The starting design was an antibody Fv directed at a DUF1330 domain-containing protein from the Bacteroidota/Chlorobiota group. It lay across the target's strands and neighbouring helices, with the light chain reaching an adjacent loop. All structures and outcomes described here are model predictions, plausible but untested by experiment.

Target sequence: MIYWTQLIYVREGQEEVFHQFEDVVIPLIETYNGRLLFRIRPTEDSYIGQPIEKPYEVHLVEFDTEQDFIAFSHDESRKQFLPLKEQSVETSILIQGVRL

Starting design: VH: QVQLQQSGGGSVKPGGSLKLSCSASGFNVFTNRMSWVRQTPEKRLEWVASMDELDSEYYPDTVKGRFTISRDTVKNIVYLQMSSLRSEDTAMYYCVRRLFYLDYWGQGTTVTVSS VL: DVLLTQTPLSLPVSLGEQASISCRSSQSLLLSGSTAYLEWYLQKPGQSPKLLIYKASKRASGVPDRFSGSGSGTDFTLKISRVEAEDLGIYYCFQSNYLPYTFGGGTKLEIK

Backbone model:
């Protein structure tokens, strides 16, 4: 099992475009032996830390293997929607983890 | 600490090819946004390639179809494959990491394209 | 493509004086929000560029408070309240709102 935490930073005013991108890409996770375990939009009240800016969304994703994640990242249908990602996503932090 | 060590530059005739290398230490190139930025002899900066955290590639029209960014996640290296080189491609090429901005720059590698 | 026009191209100053550098964008860098994704970099002689300001007005970690960025839409300014010798070099603005990402032409800050 490979675990990924993604902190997603969305360009101000582009949230709807980002949701359009998510509507296409999130369902693809399951076709590559992956599972979106949780997805949260932190609110101002829920964000206590300061050194790094509050992300727009946080995802925890599980893949059976690293090869499954790589195959997902190279999916041709996902590539068709990269203009939506580029328009809406400022940056993301992708952290690989292991379950202890 | 983060370091980007570049190699692979040199001189080539128009129409030739070169492959630039950027060895990273202190972080993993696999899931980081990596870019190539070049500086012309006139000191103009130009973005020429990016690869995002999920291996998507981006290029300006000036190099699209001629330049390819790639990475080797085992060796922790980012590459820029350049083909069909023109005299206008003569520049110092920087390998750069982008998180919220261009936060780490390599030392630069010179590419000269001349007859 | 977004053209970033910097003025002046060369800015001679005396140490301790204020410097002001302009960056004008051919398109608004504000889509539907109030944040402009405009950055300022300094390249000192013999070095790679280094970040000073991001999102038009935020100082990067370790950047002295004598550096300030301002502006919105199409007009952006970098100010140095008291120029020091370590501030000399070439300043570039950079936009990441629209592909292709583009730099301004540069402003050389040099001693009068």
């Amino acid at each position: 099992m490979i675990y990924w935490t993604q902190l997603i930073y969305v360009r101000e005013g582009q949230e709807e475009v980002f949701h359009q991108f998510e509507d296409v890409v999130i369902p693809l996770i399951e076709t590559y032996n992956g599972r979106l375990l949780f997805r949260i939009r932190p609110t101002e009240d829920s964000y206590i830390g300061q050194p790094i800016e509050k992300p727009y969304e946080v995802h925890l994703v599980e893949f059976d293997t690293e090869q499954d994640f790589i195959a997902f990242s190279h999916d041709e249908s996902r590539k068709q929607f990269l203009p939506l990602k580029e328009q809406s996503v400022e940056t993301s932090i992708l952290i690989q983890g292991v379950r202890l | 600490q983060v370091q980007l060590q570049q190699s692979g530059g040199g001189s080539v005739k128009p129409g030739g090819s070169l492959k630039l290398s950027c060895s990273a230490s202190g972080f993993n190139v696999f899931t980081n946004r990596m870019s190539w930025v070049r500086q012309t002899p006139e000191k103009r900066l130009e973005w020429v390639a990016s690869m995002d955290e999920l291996d998507s590639e981006y290029y300006p029209d000036t190099v699209k179809g001629r330049f390819t960014i790639s990475r080797d996640t085992v060796k922790n290296i980012v590459y820029l494959q350049m083909s069909s080189l023109r005299s206008e491609d003569t520049a110092m090429y920087y390998c750069v990491r982008r998180l919220f901005y261009l936060d780490y720059w390599g030392q630069g590698t010179t590419v000269t394209v001349s007859s | 493509d977004v053209l970033l026009t910097q003025t002046p191209l060369s800015l001679p100053v005396s140490l301790g004086e204020q410097a002001s550098i302009s960056c004008r964008s051919s398109q608004s860098l504000l889509l539907s929000g109030s944040t402009a994704y405009l950055e300022w970099y300094l390249q000192k002689p013999g070095q790679s560029p280094k970040l000073l300001i991001y999102k038009a007005s935020k100082r990067a970690s370790g950047v002295p408070d004598r550096f300030s960025g301002s502006g919105s839409g199409t007009d952006f300014t970098l100010k140095i309240s008291r120029v020091e010798a370590e501030d000399l070099g070439i300043y570039y603005c950079f936009q990441s709102n629209y592909l292709p990402y583009t730099f301004g032409g540069g402003t050389k800050l040099e001693i009068k």

Residues are numbered sequentially along each chain, not by an antibody convention. Heavy-chain CDR-H1 rested on target W4, F69 and L94, while CDR-H2 met the helical stretch from S73 to K85. CDR-H3 lay against strand residues Y9, T91 and I93. Light-chain CDR-L1 held the target's R11–Q14 loop, CDR-L2 paired lysines with target E53 and E90, and CDR-L3 reached R11 and E86.

The first mutant combined heavy-chain F30K/R33Y with light-chain S32G, and the predicted takeaway was improved binding. K30 traded nonpolar contact with target W4 and F69 for a salt bridge to E66 and a hydrogen bond to Q96. Y33 gave up a hydrogen bond to the target's E90 backbone and only grazed E86. G32 surrendered the serine's bonds to the target loop, but light-chain L31 and N97 gained backbone hydrogen bonds to Q14 and R11. This comparison could not apportion credit, and all three substitutions entered the current lead.

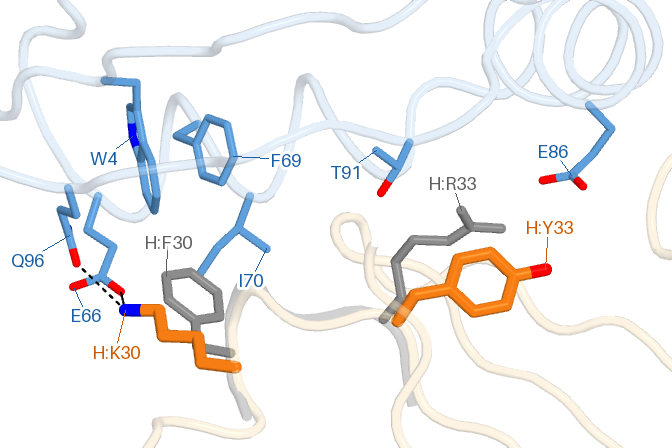
Heavy-chain F30K/R33Y near target W4, E66, F69, E86 and Q96, with old side chains gray, new ones orange and target residues blue. In every panel, a dashed line is a polar contact in that particular model; a bond that most other predictions lack is treated as absent in the text.

When light-chain N97V was assessed, the mutant was predicted to perform like the current lead. The backbone hydrogen bond to target R11 disappeared, and valine only brushed R11 and E86. That bond seemed dispensable here, but the substitution was not kept.

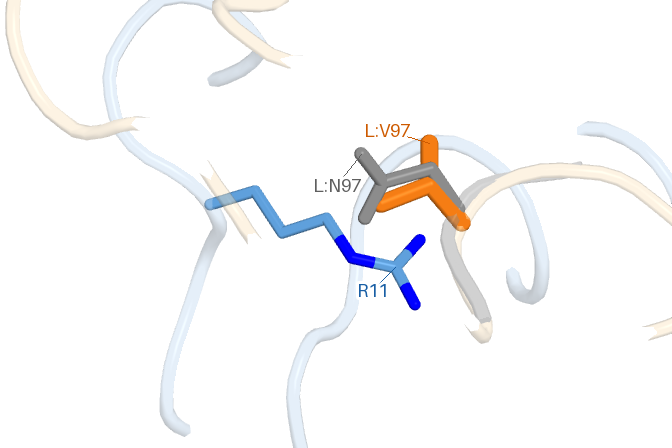
Light-chain N97V beside target R11.

Judged against the current lead, heavy-chain K30Q/D55G/L99H had a modelled hold that was neither firmer nor looser. Q30 exchanged the bonds to target E66 and Q96 for contact with W4, and G55 lost the hydrogen bond to H74. H99 preserved the leucine's contacts with T91 and I93. Heavy-chain T31 switched from nonpolar contacts to hydrogen bonding with target L94. Gains and losses may have cancelled, and the lead stood.

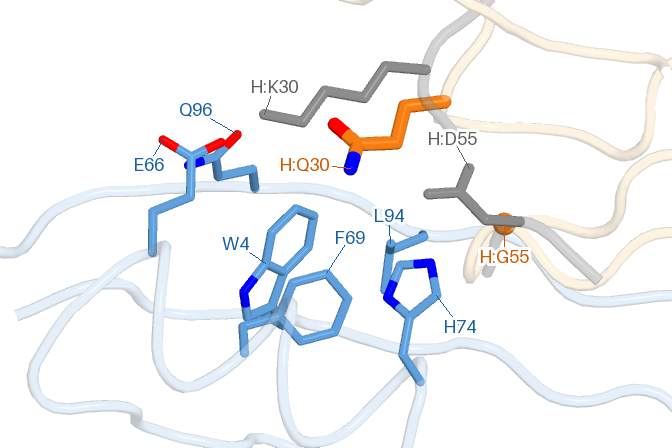
Heavy-chain K30Q/D55G near target W4, E66, H74 and Q96.

For light-chain K58T, the message was that predicted binding held steady. In the current lead this CDR-L2 lysine merely skimmed target E53, and threonine made no lasting contact. There was apparently little to lose, and K58 stayed.

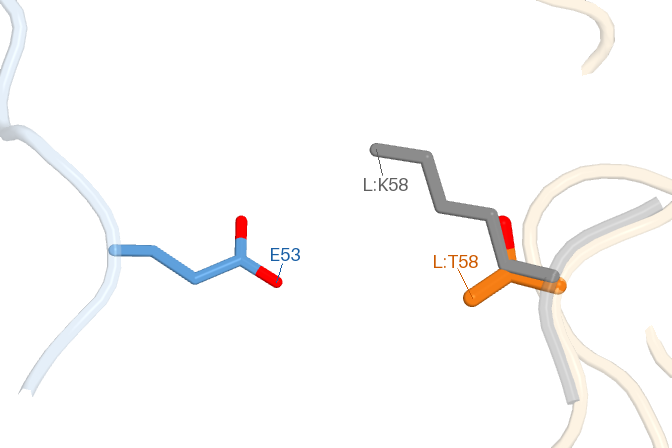
Light-chain K58T near target E53.

Light-chain N97D was computed to underperform the current lead. The backbone hydrogen bond to target R11 vanished, as did light-chain L31's contact with that arginine. Valine had lost the same bond harmlessly, so the cost more likely came from the charge or the disturbed neighbour. Placing an acid near R11 had not produced a salt bridge.

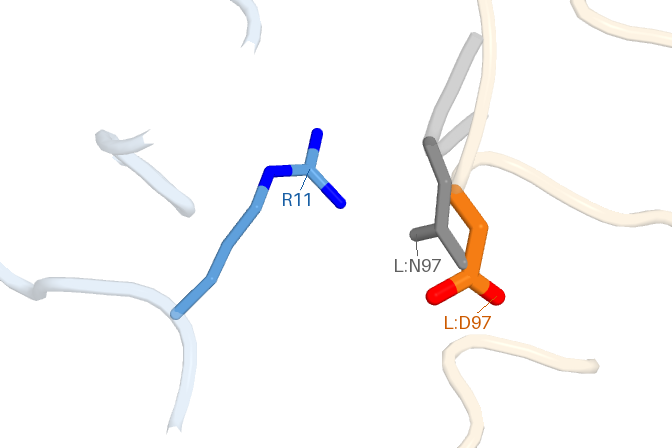
Light-chain N97D beside target R11.

With light-chain L31H/G32T/K58N, the predicted grip was looser than the current lead's. L31 had nestled against target R11 and Q14 and hydrogen-bonded to Q14 through its backbone, whereas histidine scarcely reached Q14. T32 made only glancing contacts, N58 had no stable partner, and light-chain N97 lost its bond to R11. Since position 58 had tolerated threonine, the CDR-L1 pair was the likelier cause.

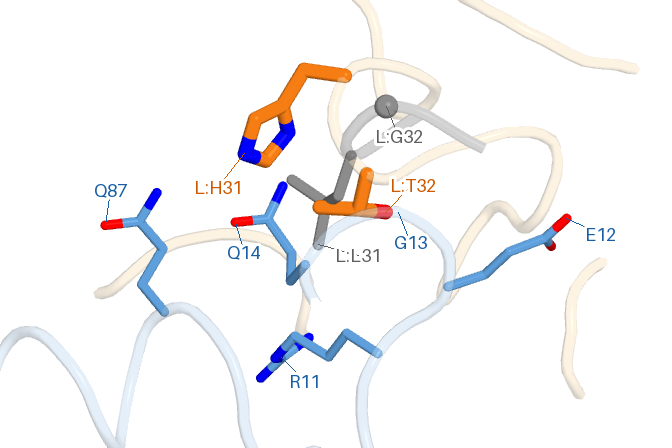
Light-chain L31H/G32T along target R11, E12, G13 and Q14.

Heavy-chain Y33F/Y58N with light-chain Y37W gave a sharp deterioration in predicted binding. F33 lost an already faint contact with target E86, while N58 kept a hydrogen bond to E86 without the ring's close fit. W37 still lay against target R11 and E90 but no longer bonded to the E12 backbone. The missing tyrosine hydroxyl was a plausible culprit, though the substitutions were not separated.

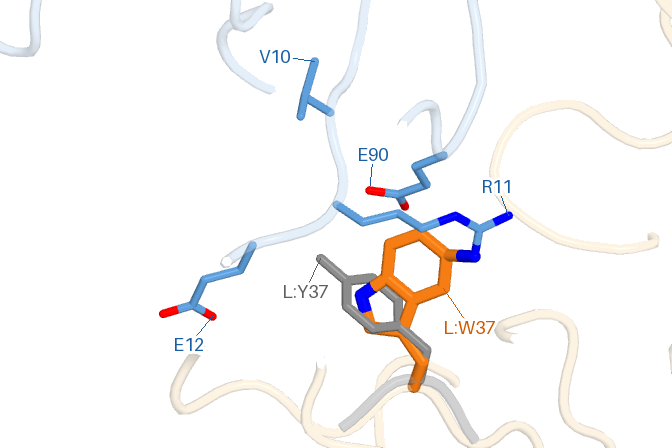
Light-chain Y37W among target R11, E12 and E90.

Assessed alone, light-chain Y37R fell far below the current lead in the model. Arginine formed a salt bridge with target E90, but it brought positive charge close to R11 and lost the bond to the E12 backbone. Light-chain L31 also let go of its hydrogen bond to Q14. The salt bridge evidently could not replace a neutral ring that both fitted against R11 and anchored the loop.

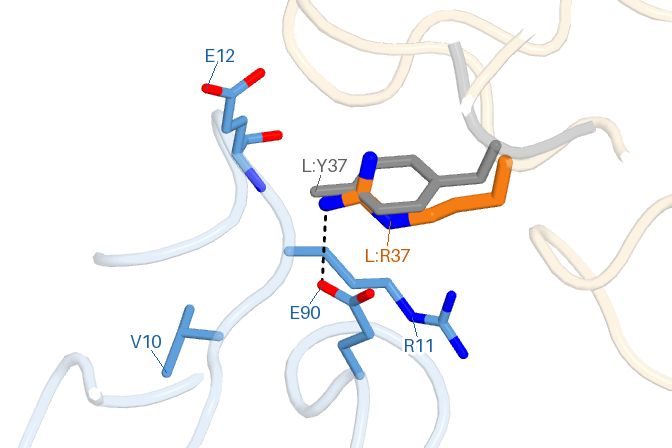
Light-chain Y37R among target R11, E12 and E90.

Light-chain G32S, a return to the starting residue, left the predicted hold looser than the current lead's. Serine sat more closely against target G13, yet the backbone hydrogen bonds from light-chain L31 to Q14 and N97 to R11 both disappeared. This single reversal supported glycine, whose flexibility probably let its neighbours settle against the target.

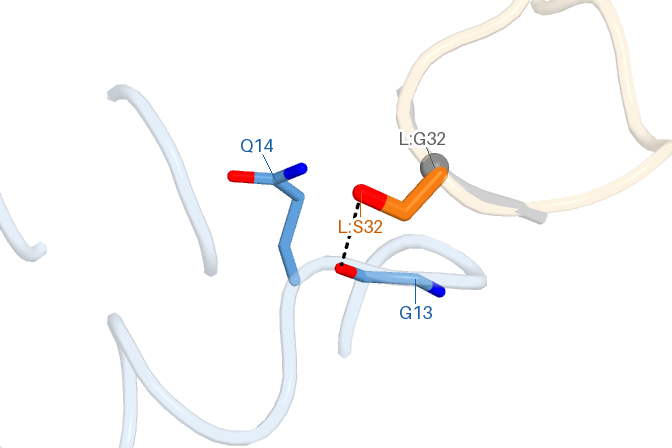
Light-chain G32S beside target G13 and Q14.

The upshot of heavy-chain Y58F with light-chain N97V/Y101K was essentially unchanged predicted binding. F58 lost the hydrogen bond to target E86 but lay against both L82 and E86. V97 replaced a backbone bond to R11 with close contact, and K101 turned a hydrogen bond to E86 into a salt bridge. These looked like even trades, and none was carried forward.

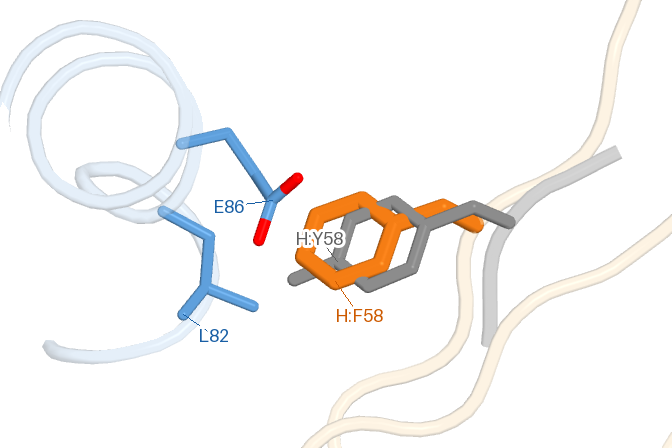
Heavy-chain Y58F beside target L82 and E86.

Heavy-chain Y33Q/D55E with light-chain Y37L was predicted to underperform the current lead by a wide margin. Q33 only skirted target T91 and S92, and E55 preserved the hydrogen bond to H74. L37 kept contact with E90 but released R11 and E12, while light-chain L31 and S34 lost hydrogen bonds to the same loop. Suspicion again fell on position 37.

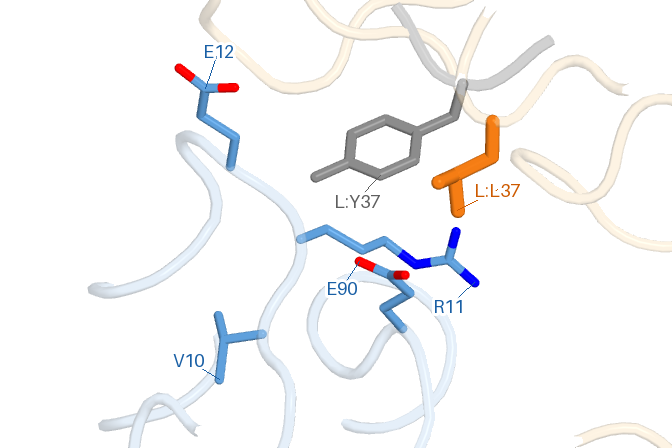
Light-chain Y37L near target R11, E12 and E90.

Against the current lead, heavy-chain L99H with light-chain S96D/N97V had a firmer modelled hold. D96 kept the backbone hydrogen bond to target R11 and added a salt bridge, which aspartate at position 97 had not managed. V97 fitted against R11 and Q87, and H99 stayed on I93 but lost the bond to T91. Heavy-chain Y33 now hydrogen-bonded to E86. The salt bridge was an attractive explanation, although S96D was never tested alone. This mutant became the current lead.

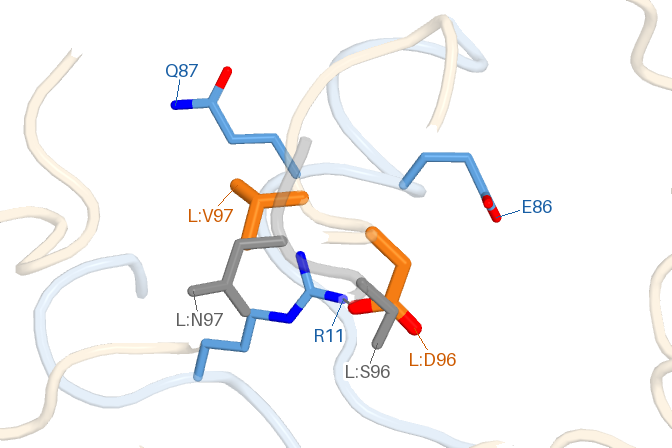
Light-chain S96D/N97V near target R11, E86 and Q87.

For heavy-chain D55G on its own, the verdict was better predicted binding. By now the aspartate only brushed target S73 and H74, and glycine stayed marginally near H74. Light-chain Y101 gained contact with E86, while heavy-chain L54 lost contact with R78. These shifts did not clearly explain the gain; shedding an underused charge or relaxing CDR-H2 might have helped. G55 joined the lead.

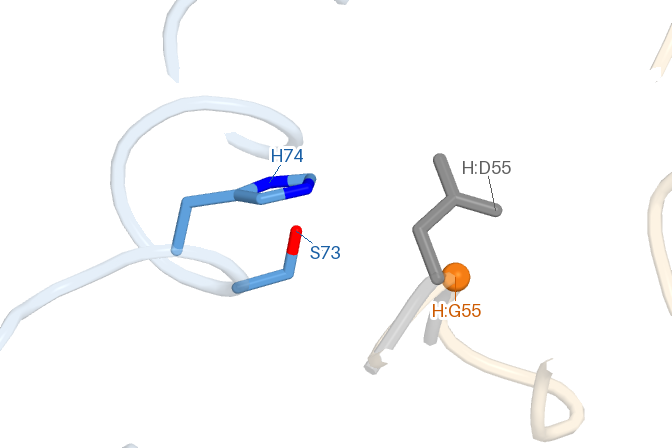
Heavy-chain D55G near target S73 and H74.

Light-chain Y37L, now assessed alone, was computed to perform far worse than the current lead. The tyrosine's contact with target R11 and bond to the E12 backbone were gone, and the Fv adopted a different pose, with leucine against Q87. This suggested that Y37 helped set the orientation of the whole binder.

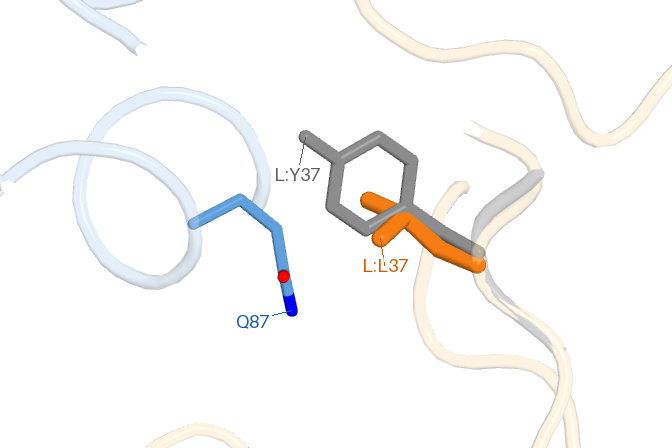
Light-chain Y37L near target Q87, with the old binder laid onto the new pose.

Heavy-chain S56E/Y58F with light-chain L31V loosened the predicted hold relative to the current lead. E56 abandoned the serine's hydrogen bond to target R78 for one to the H74 backbone, and lay along H74, K79 and L82. F58 lost the hydroxyl's bond to K85, and V31 kept Q14 but no longer reached R11. CDR-L3 contacts also shifted. With losses at each site, none could be singled out.

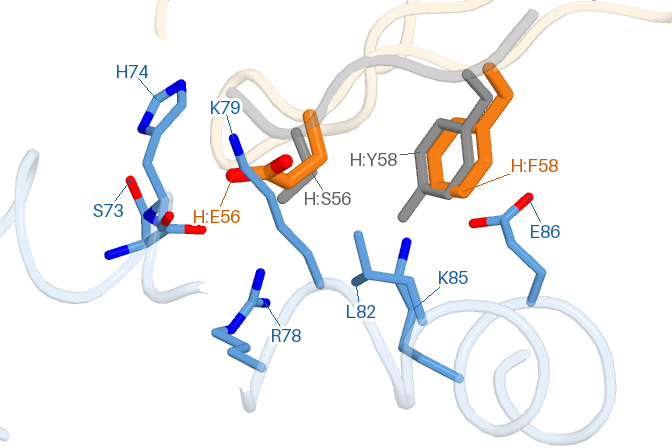
Heavy-chain S56E/Y58F near target H74, R78, L82, K85 and E86.

Light-chain L31N/Y37K/Y98W brought a steep fall in predicted binding. N31 added a hydrogen bond to target Q14 but left R11, and W98 lost the tyrosine's contact with Q87. K37 placed positive charge beside R11 and dropped the E12 backbone bond, echoing the arginine mutant and probably contributing much of the damage. The salt bridge between light-chain K55 and target E90 also broke.

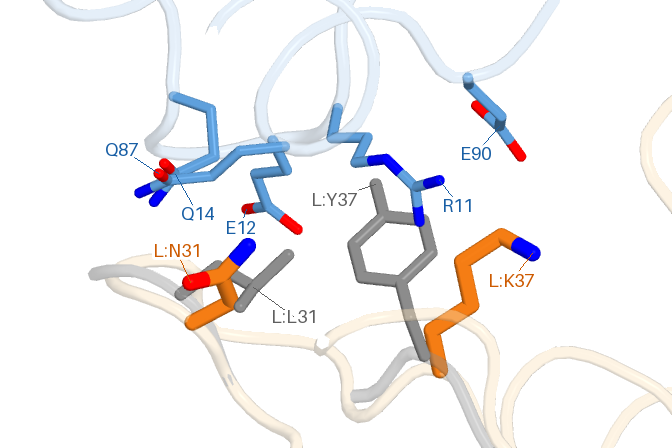
Light-chain L31N/Y37K near target R11, E12, Q14 and E90.

Heavy-chain Y33R with light-chain D96N/V97N was predicted to trail the current lead. R33 formed a salt bridge with target E86 but sat close to the like-charged K85. N96 retained the backbone bond to R11 without the salt bridge, and N97 swapped contact with R11 and Q87 for a hydrogen bond to R11. Several other heavy-chain hydrogen bonds were lost. The result was consistent with D96 and Y33 being useful, without isolating either.

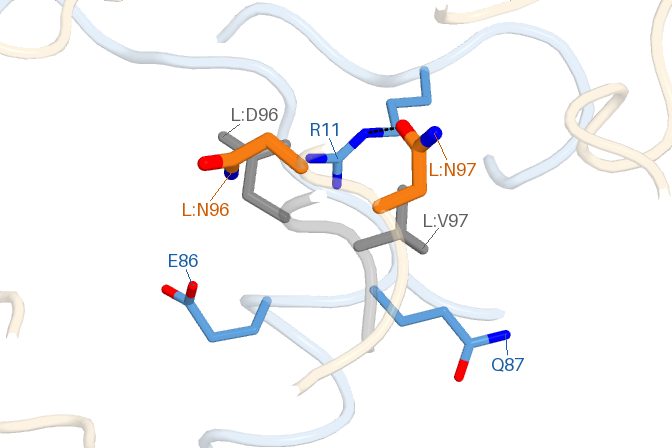
Light-chain D96N/V97N near target R11, E86 and Q87.

The best design overall was therefore the lead established by heavy-chain D55G. It carried heavy-chain F30K/R33Y/D55G/L99H and light-chain S32G/S96D/N97V. Its interface was modelled with confidence, and its predicted binding was far better than the starting design's.

Final design: VH: QVQLQQSGGGSVKPGGSLKLSCSASGFNVKTNYMSWVRQTPEKRLEWVASMDELGSEYYPDTVKGRFTISRDTVKNIVYLQMSSLRSEDTAMYYCVRRHFYLDYWGQGTTVTVSS VL: DVLLTQTPLSLPVSLGEQASISCRSSQSLLLGGSTAYLEWYLQKPGQSPKLLIYKASKRASGVPDRFSGSGSGTDFTLKISRVEAEDLGIYYCFQDVYLPYTFGGGTKLEIK

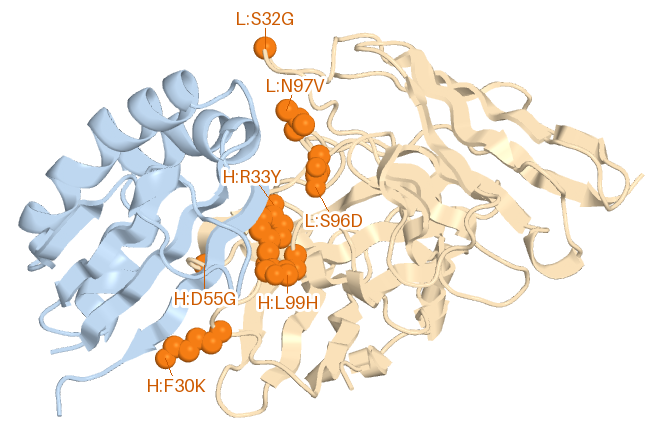
The whole final complex, with the target pale blue, the binder pale orange and side chains that differ from the start as orange spheres.

Above all, the predictions favored a close fit around the target's R11–Q14 loop. Light-chain Y37 supplied a ring against R11 and a hydrogen bond to the E12 backbone, and every mutant replacing it fared far worse. Around it, the preferred light-chain residues were leucine at 31, glycine at 32 and aspartate at 96, with S34 and T35 bonding to target E12.

On the heavy chain, the favored design offered K30 to target E66 and Q96, neutral tyrosines at 33 and 58 to the oppositely charged K85 and E86, D52 to K85, and a small S56 to R78. T31, L54, H99 and F100 covered target W4, F69, L94, I93 and Y9, while glycine beat aspartate at 55. The predictions argued against a positive residue at light-chain 37, an acid at light-chain 97, and adding a salt bridge or local contact at the expense of the hydrogen bonds holding the target's loop.